A surface built mostly of helices poses a mixed chemical problem: a binder has to cover exposed nonpolar side chains while accommodating the charged and polar groups between them. Here that surface belonged to a four helix bundle protein from Bacteria candidate phyla, and the binder was a 78-residue minibinder.

Target sequence, possibly one domain of the protein: MYKFEKLNVWQESMLLSKLCYGISKELPTFERNGLSDQIRRAVTSILLNIAEGSGSESDKEFLRFLYISKKSLYEVVALLKFIEYEYKIGIEKTLNQTDTVGKLLNGLIRKLKAES

Starting binder: MSKIEKILKELKKLFDKQDPINQKIKDELYAEFEAKGLDLSDEKINIKFYKLFFKKTGKVNKKSNKKNDKLFEELLAQ

All structures and outcomes below were computed predictions, not laboratory measurements. Each candidate was made from the current lead, the best design at that point, and compared with it.

The first candidate combined S to T at position 2 with F to K at position 72. In this variant, the predicted interaction with the target was greatly weakened, and no reliable bound arrangement emerged. Binder S2 had touched target Y2, while F72, in the binder's second helix, had rested against target S17, Y21, R40 and V43. Replacing that ring with a positive charge near an arginine was the likelier cause, although neither edit was tested alone. Both were dropped.

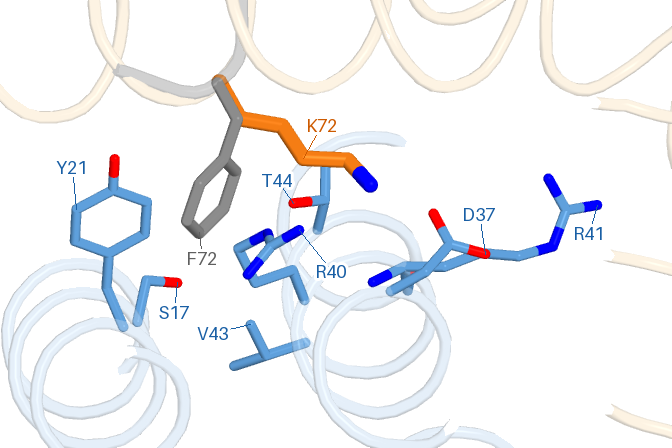
F to K at position 72 near target S17, Y21, R40 and V43, with the old side chain gray, the new one orange and target residues blue. Here and below, any dashes link polar atoms that lie close in one sampled model; only those that persist from model to model count as bonds in the text.

What N to Y at position 68 produced was weaker predicted binding. The asparagine, in the second helix, had only grazed target R40. The tyrosine lay against target R40, R41 and T44, hydrogen bonding to T44 and to the arginines' backbone. However, binder D69 lost its packing with target R40, and binder F72 lost target S17, suggesting that the ring displaced its neighbors. The edit was not kept.

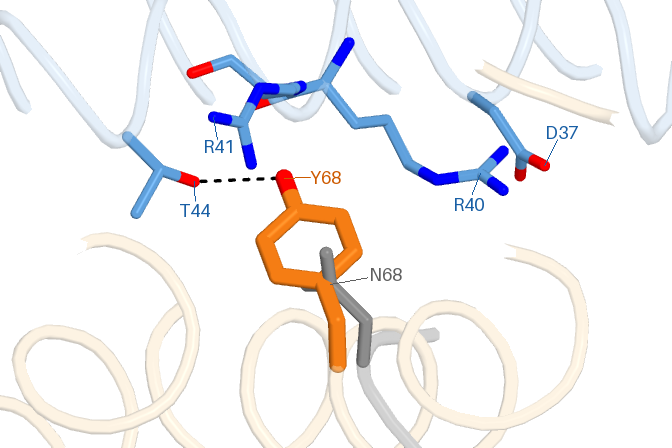
N to Y at position 68, with target D37, R40, R41 and T44.

In this binder, K to I at position 12 reduced predicted binding. The lysine, in the first helix, had formed a salt bridge with target E52, which isoleucine cannot do. The lost charge pair was a plausible cause, but the variant could not be placed with confidence. Lysine stayed.

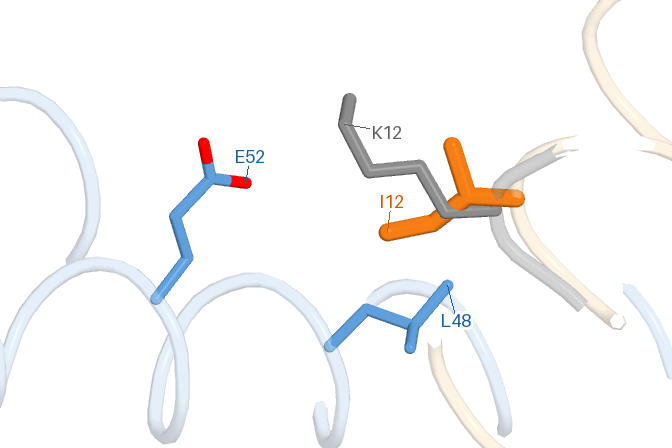
K to I at position 12, with target L48 and E52.

The next candidate carried I to V at position 4, L to F at position 8 and E to R at position 73. Its modelled interaction with the target was weakened. Binder positions 4 and 8 both lost target W10, though the phenylalanine newly reached target L47 and A51. Binder R73 still touched target Y21 but lacked the glutamate's hydrogen bond. Any of these losses could have mattered, and all three edits were discarded.

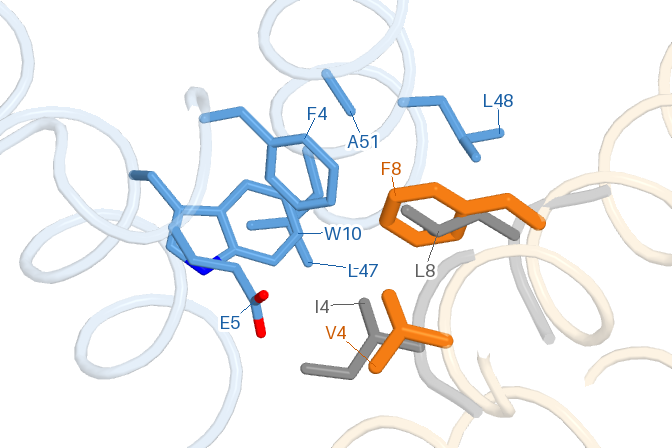
L to F at position 8 and I to V at position 4, with target F4, E5, W10, L47, L48 and A51.

What L to I at position 11 produced was tighter predicted binding. Both isomers sat against target T44, and farther along the first helix binder I4 gained contact with target E5. The different branching may have shifted the helix a little, but the contacts offered no clear explanation. This became the current lead.

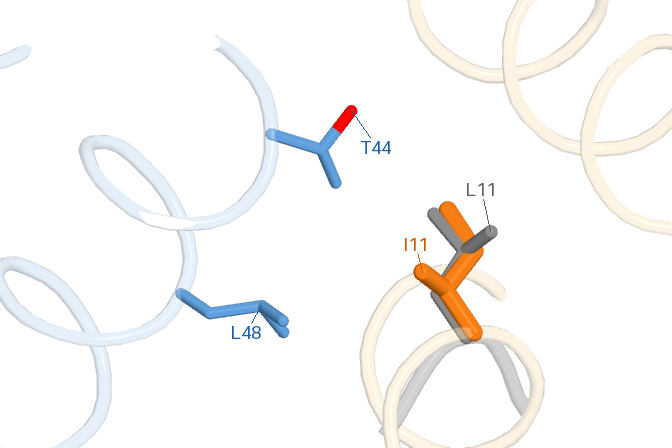
L to I at position 11, with target T44 and L48.

Together, I to A at position 47, G to A at position 58 and L to A at position 75 reduced computed binding. In the second helix, position 47 lost target F82 and Y85, A58 settled against target N33, and A75 lost leucine's faint contact with target L47. The first helix made new contacts near its start, but binder L8 lost target W10 and F15 lost target T44. Blame could not be assigned to one edit, and the lead was unchanged.

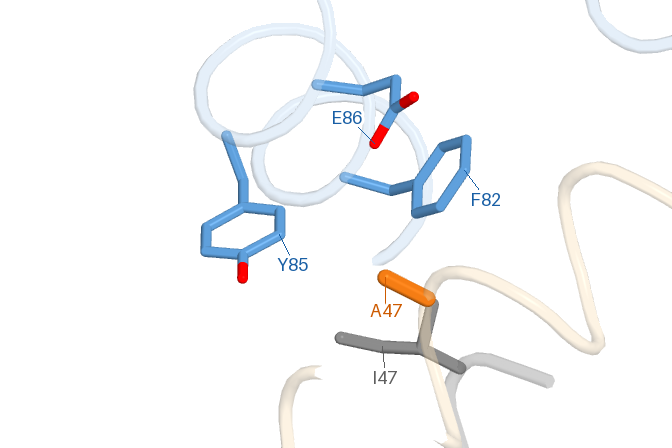
I to A at position 47, with target F82, Y85 and E86.

With F to W at position 15, the predicted interaction was weakened. The phenylalanine, in the first helix, had covered target R41, T44 and L48, and tryptophan added S45. Across the interface, binder T57 and N65 lost hydrogen bonds to target Q38 and D37, binder F54 left target L79, and binder D69 approached the like-charged target D37. The larger ring seemed to fit at the second helix's expense and was rejected.

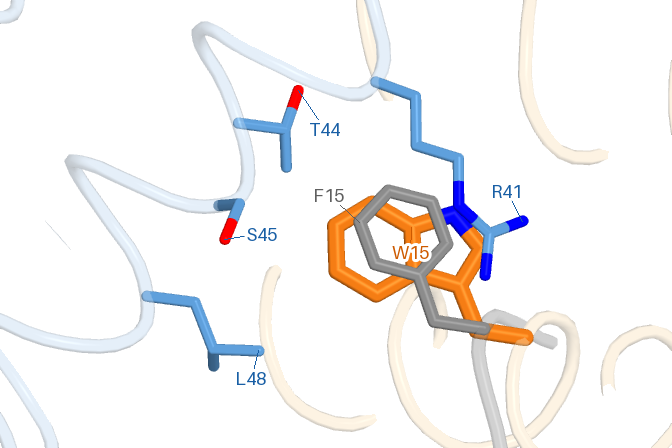
F to W at position 15, with target R41, T44, S45 and L48.

What L to F at position 75 produced was much weaker predicted binding, with no dependable model of the complex. The leucine, near the end of the second helix, had only brushed target M14 and L47. That light contact may not have left room for a rigid aromatic ring. Leucine was retained.

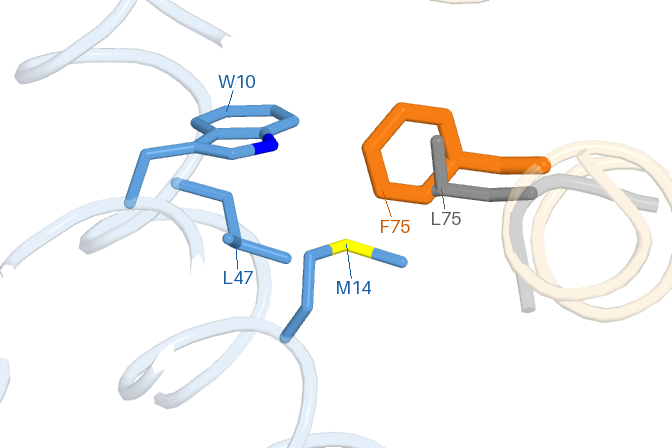
L to F at position 75, with target W10, M14 and L47.

In this binder, E to D at position 5 with N to Y at position 68 left predicted binding about the same. The shorter aspartate gave up the hydrogen bond to target Y2 and the contacts with Y2 and F4. The tyrosine again hydrogen bonded to target T44 and the R40 and R41 backbone, while binder D69 again lost its packing with R40 and binder T57 lost its bond to target Q38. Gains and losses may have cancelled, and neither edit was adopted.

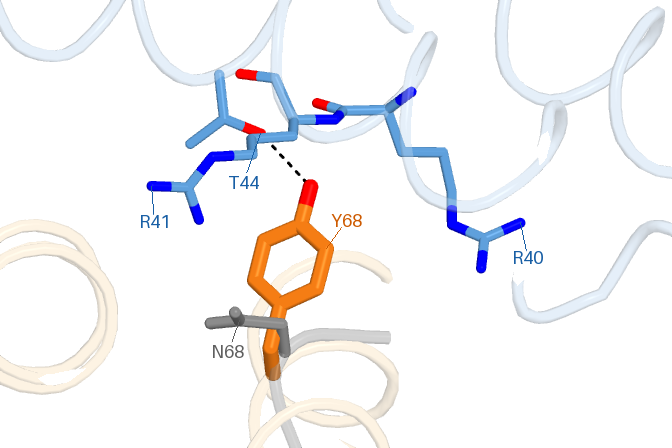
N to Y at position 68, with target R40, R41 and T44.

In the variant with E to Q at position 5 and L to N at position 8, the computed interaction was greatly weakened, and the binder's placement became uncertain. Binder E5 had engaged target Y2 and F4, and binder L8 had lain against target W10 and L48. Since the previous candidate had tolerated losing the glutamate's contacts, a polar amide on that hydrophobic patch was the stronger suspect. Both edits were dropped.

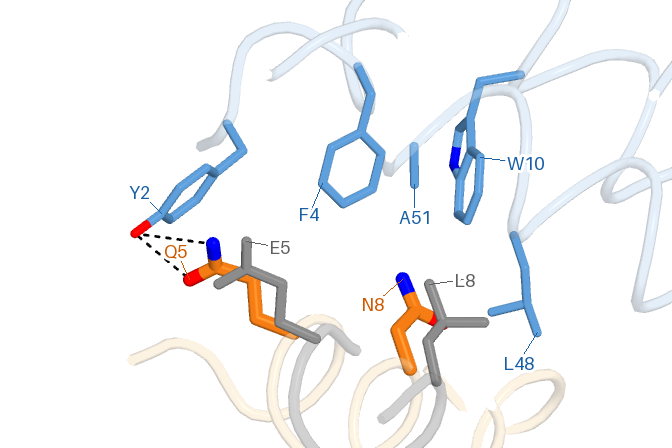
L to N at position 8 and E to Q at position 5, with target Y2, F4, W10, L48 and A51.

What I to A at position 47 produced on its own was tighter predicted binding. This time alanine kept the contacts with target F82 and Y85, while binder E43 reached target Y85 and binder F53 reached target Q38. A smaller side chain may have let the second helix sit closer. The earlier triple alanine setback therefore probably involved the other edits or their combination. This candidate became the current lead.

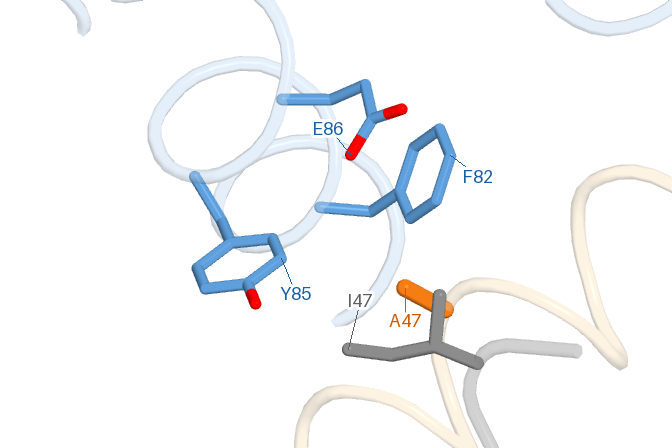
I to A at position 47, with target F82, Y85 and E86.

In this binder, F to H at position 15 boosted predicted binding. Histidine kept target R41, T44 and L48, and binder Q18 gained contact with R41, although binder N65 lost a backbone hydrogen bond with target R40. Taken with the tryptophan result, this suggested that a compact, polar ring suited the partly polar patch. The edit was carried forward.

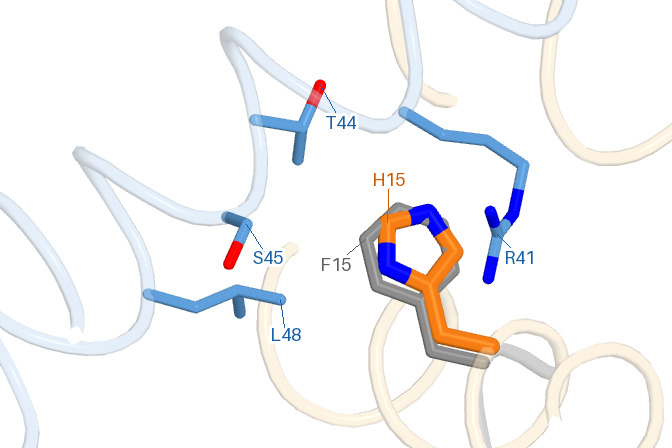
F to H at position 15, with target R41, T44, S45 and L48.

With I to L at position 11, restoring the original residue, the modelled interaction was essentially preserved. Leucine met target T44 as isoleucine had, and binder H15 gained target S45. The earlier preference for isoleucine thus appeared to depend on the surrounding sequence. The lead kept I11.

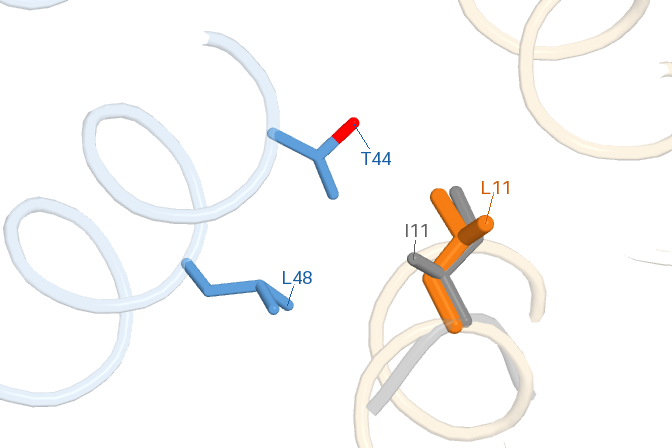
I to L at position 11, with target T44 and L48.

What Y to M at position 50 and D to A at position 69 produced together was tighter predicted binding. The flexible methionine nestled against target F82, which tyrosine had scarcely reached. Alanine traded the salt bridge with target R40 for simple packing, and removed an acid that had approached target D37 in earlier candidates. Either change might have helped, and both entered the current lead.

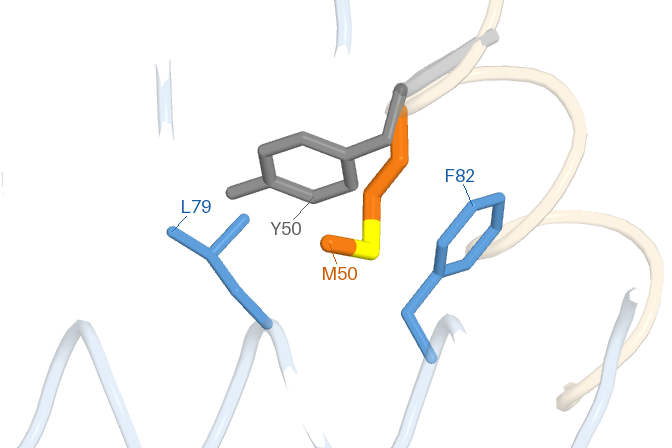
Y to M at position 50, with target L79 and F82.

In this binder, D to E at position 19 did not appreciably alter predicted binding. Both acids reached from the first helix to form a salt bridge with target R41, and binder H15 added a backbone hydrogen bond with that residue. Side chain length seemed unimportant while the charge pair held. Aspartate stayed.

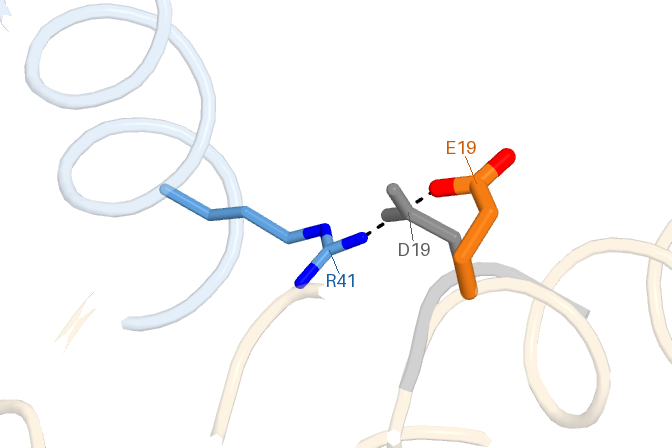
D to E at position 19, with target R41.

In the variant with I to L at position 4, E to Q at position 43 and N to M at position 68, the predicted interaction was strengthened. Binder L4 kept target F4, E5 and W10, and Q43 kept target Y85. Methionine lay against target R40, plausibly along its aliphatic stem, where asparagine had made little contact. Binder I11 gained target L48 and H15 hydrogen bonded to target T44, while binder Q18 lost target R41 and binder E5 lost target F4. No edit could be credited separately, and all three were kept.

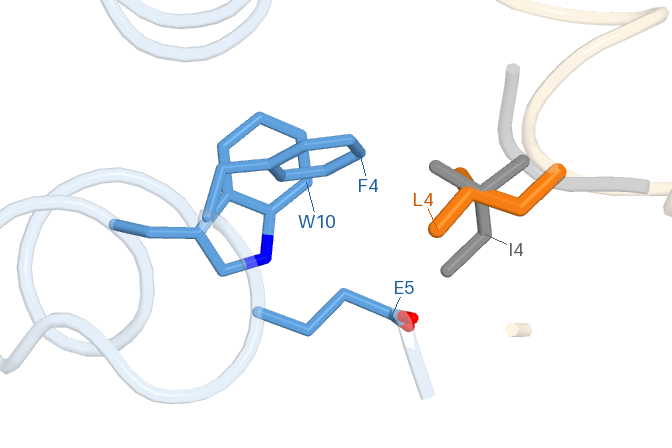
I to L at position 4, with target F4, E5 and W10.

What N to Y at position 65 produced was largely unaltered predicted binding. Both side chains touched target D37 from the second helix, but tyrosine hydrogen bonded to target Q38 instead of D37. The exchange appeared even, and asparagine remained.

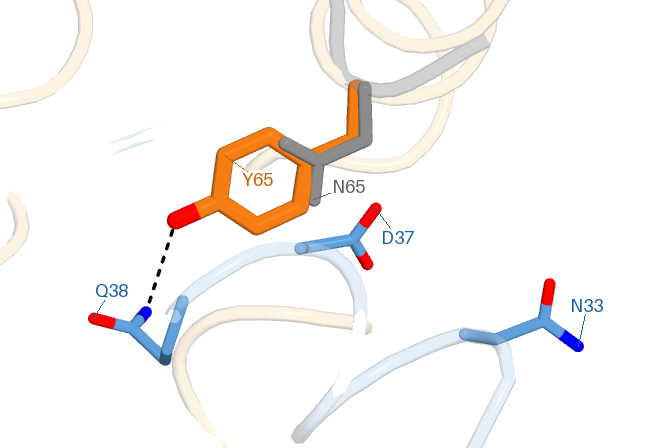
N to Y at position 65, with target N33, D37 and Q38.

The best design overall was therefore the lead carrying L4, I11, H15, Q43, A47, M50, M68 and A69. Its predicted binding was far better than the start's, and its interface was modelled with confidence.

Final binder: MSKLEKILKEIKKLHDKQDPINQKIKDELYAEFEAKGLDLSDQKINAKFMKLFFKKTGKVNKKSNKKMAKLFEELLAQ

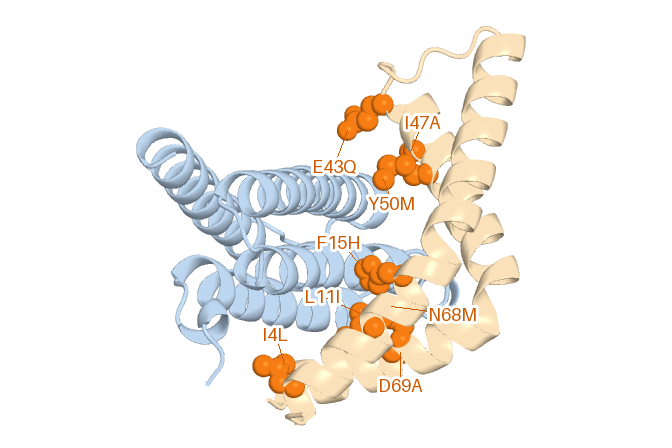
The final complex, with the target pale blue, the binder pale orange and side chains that differ from the start as orange spheres.

On the binder's first helix, the predictions favored aliphatic residues at positions 4, 8 and 11 against target F4, W10, T44 and L48, and histidine at 15 beside target R41 and T44. Either acid served at 19, opposite target R41. Lysine was preferred to isoleucine at 12, although in the final model it lay against target L48 without its original salt bridge.

On the second helix, they favored alanine at 47 and, within combined edits, methionine at 50 against target F82, with methionine at 68 and alanine at 69 against target R40. Binder F54 spanned target L35, Q38, L79 and F82 but was never varied. Binder F72, E73 and L76 covered the region around target Y21, with L75 beside target M14.

The predictions argued against larger rings at binder positions 15 and 75, and tyrosine at 68 brought no gain despite its added contacts. Less certainly, since these came in combined edits, they disfavored a polar residue at 8 and a positive charge at 72.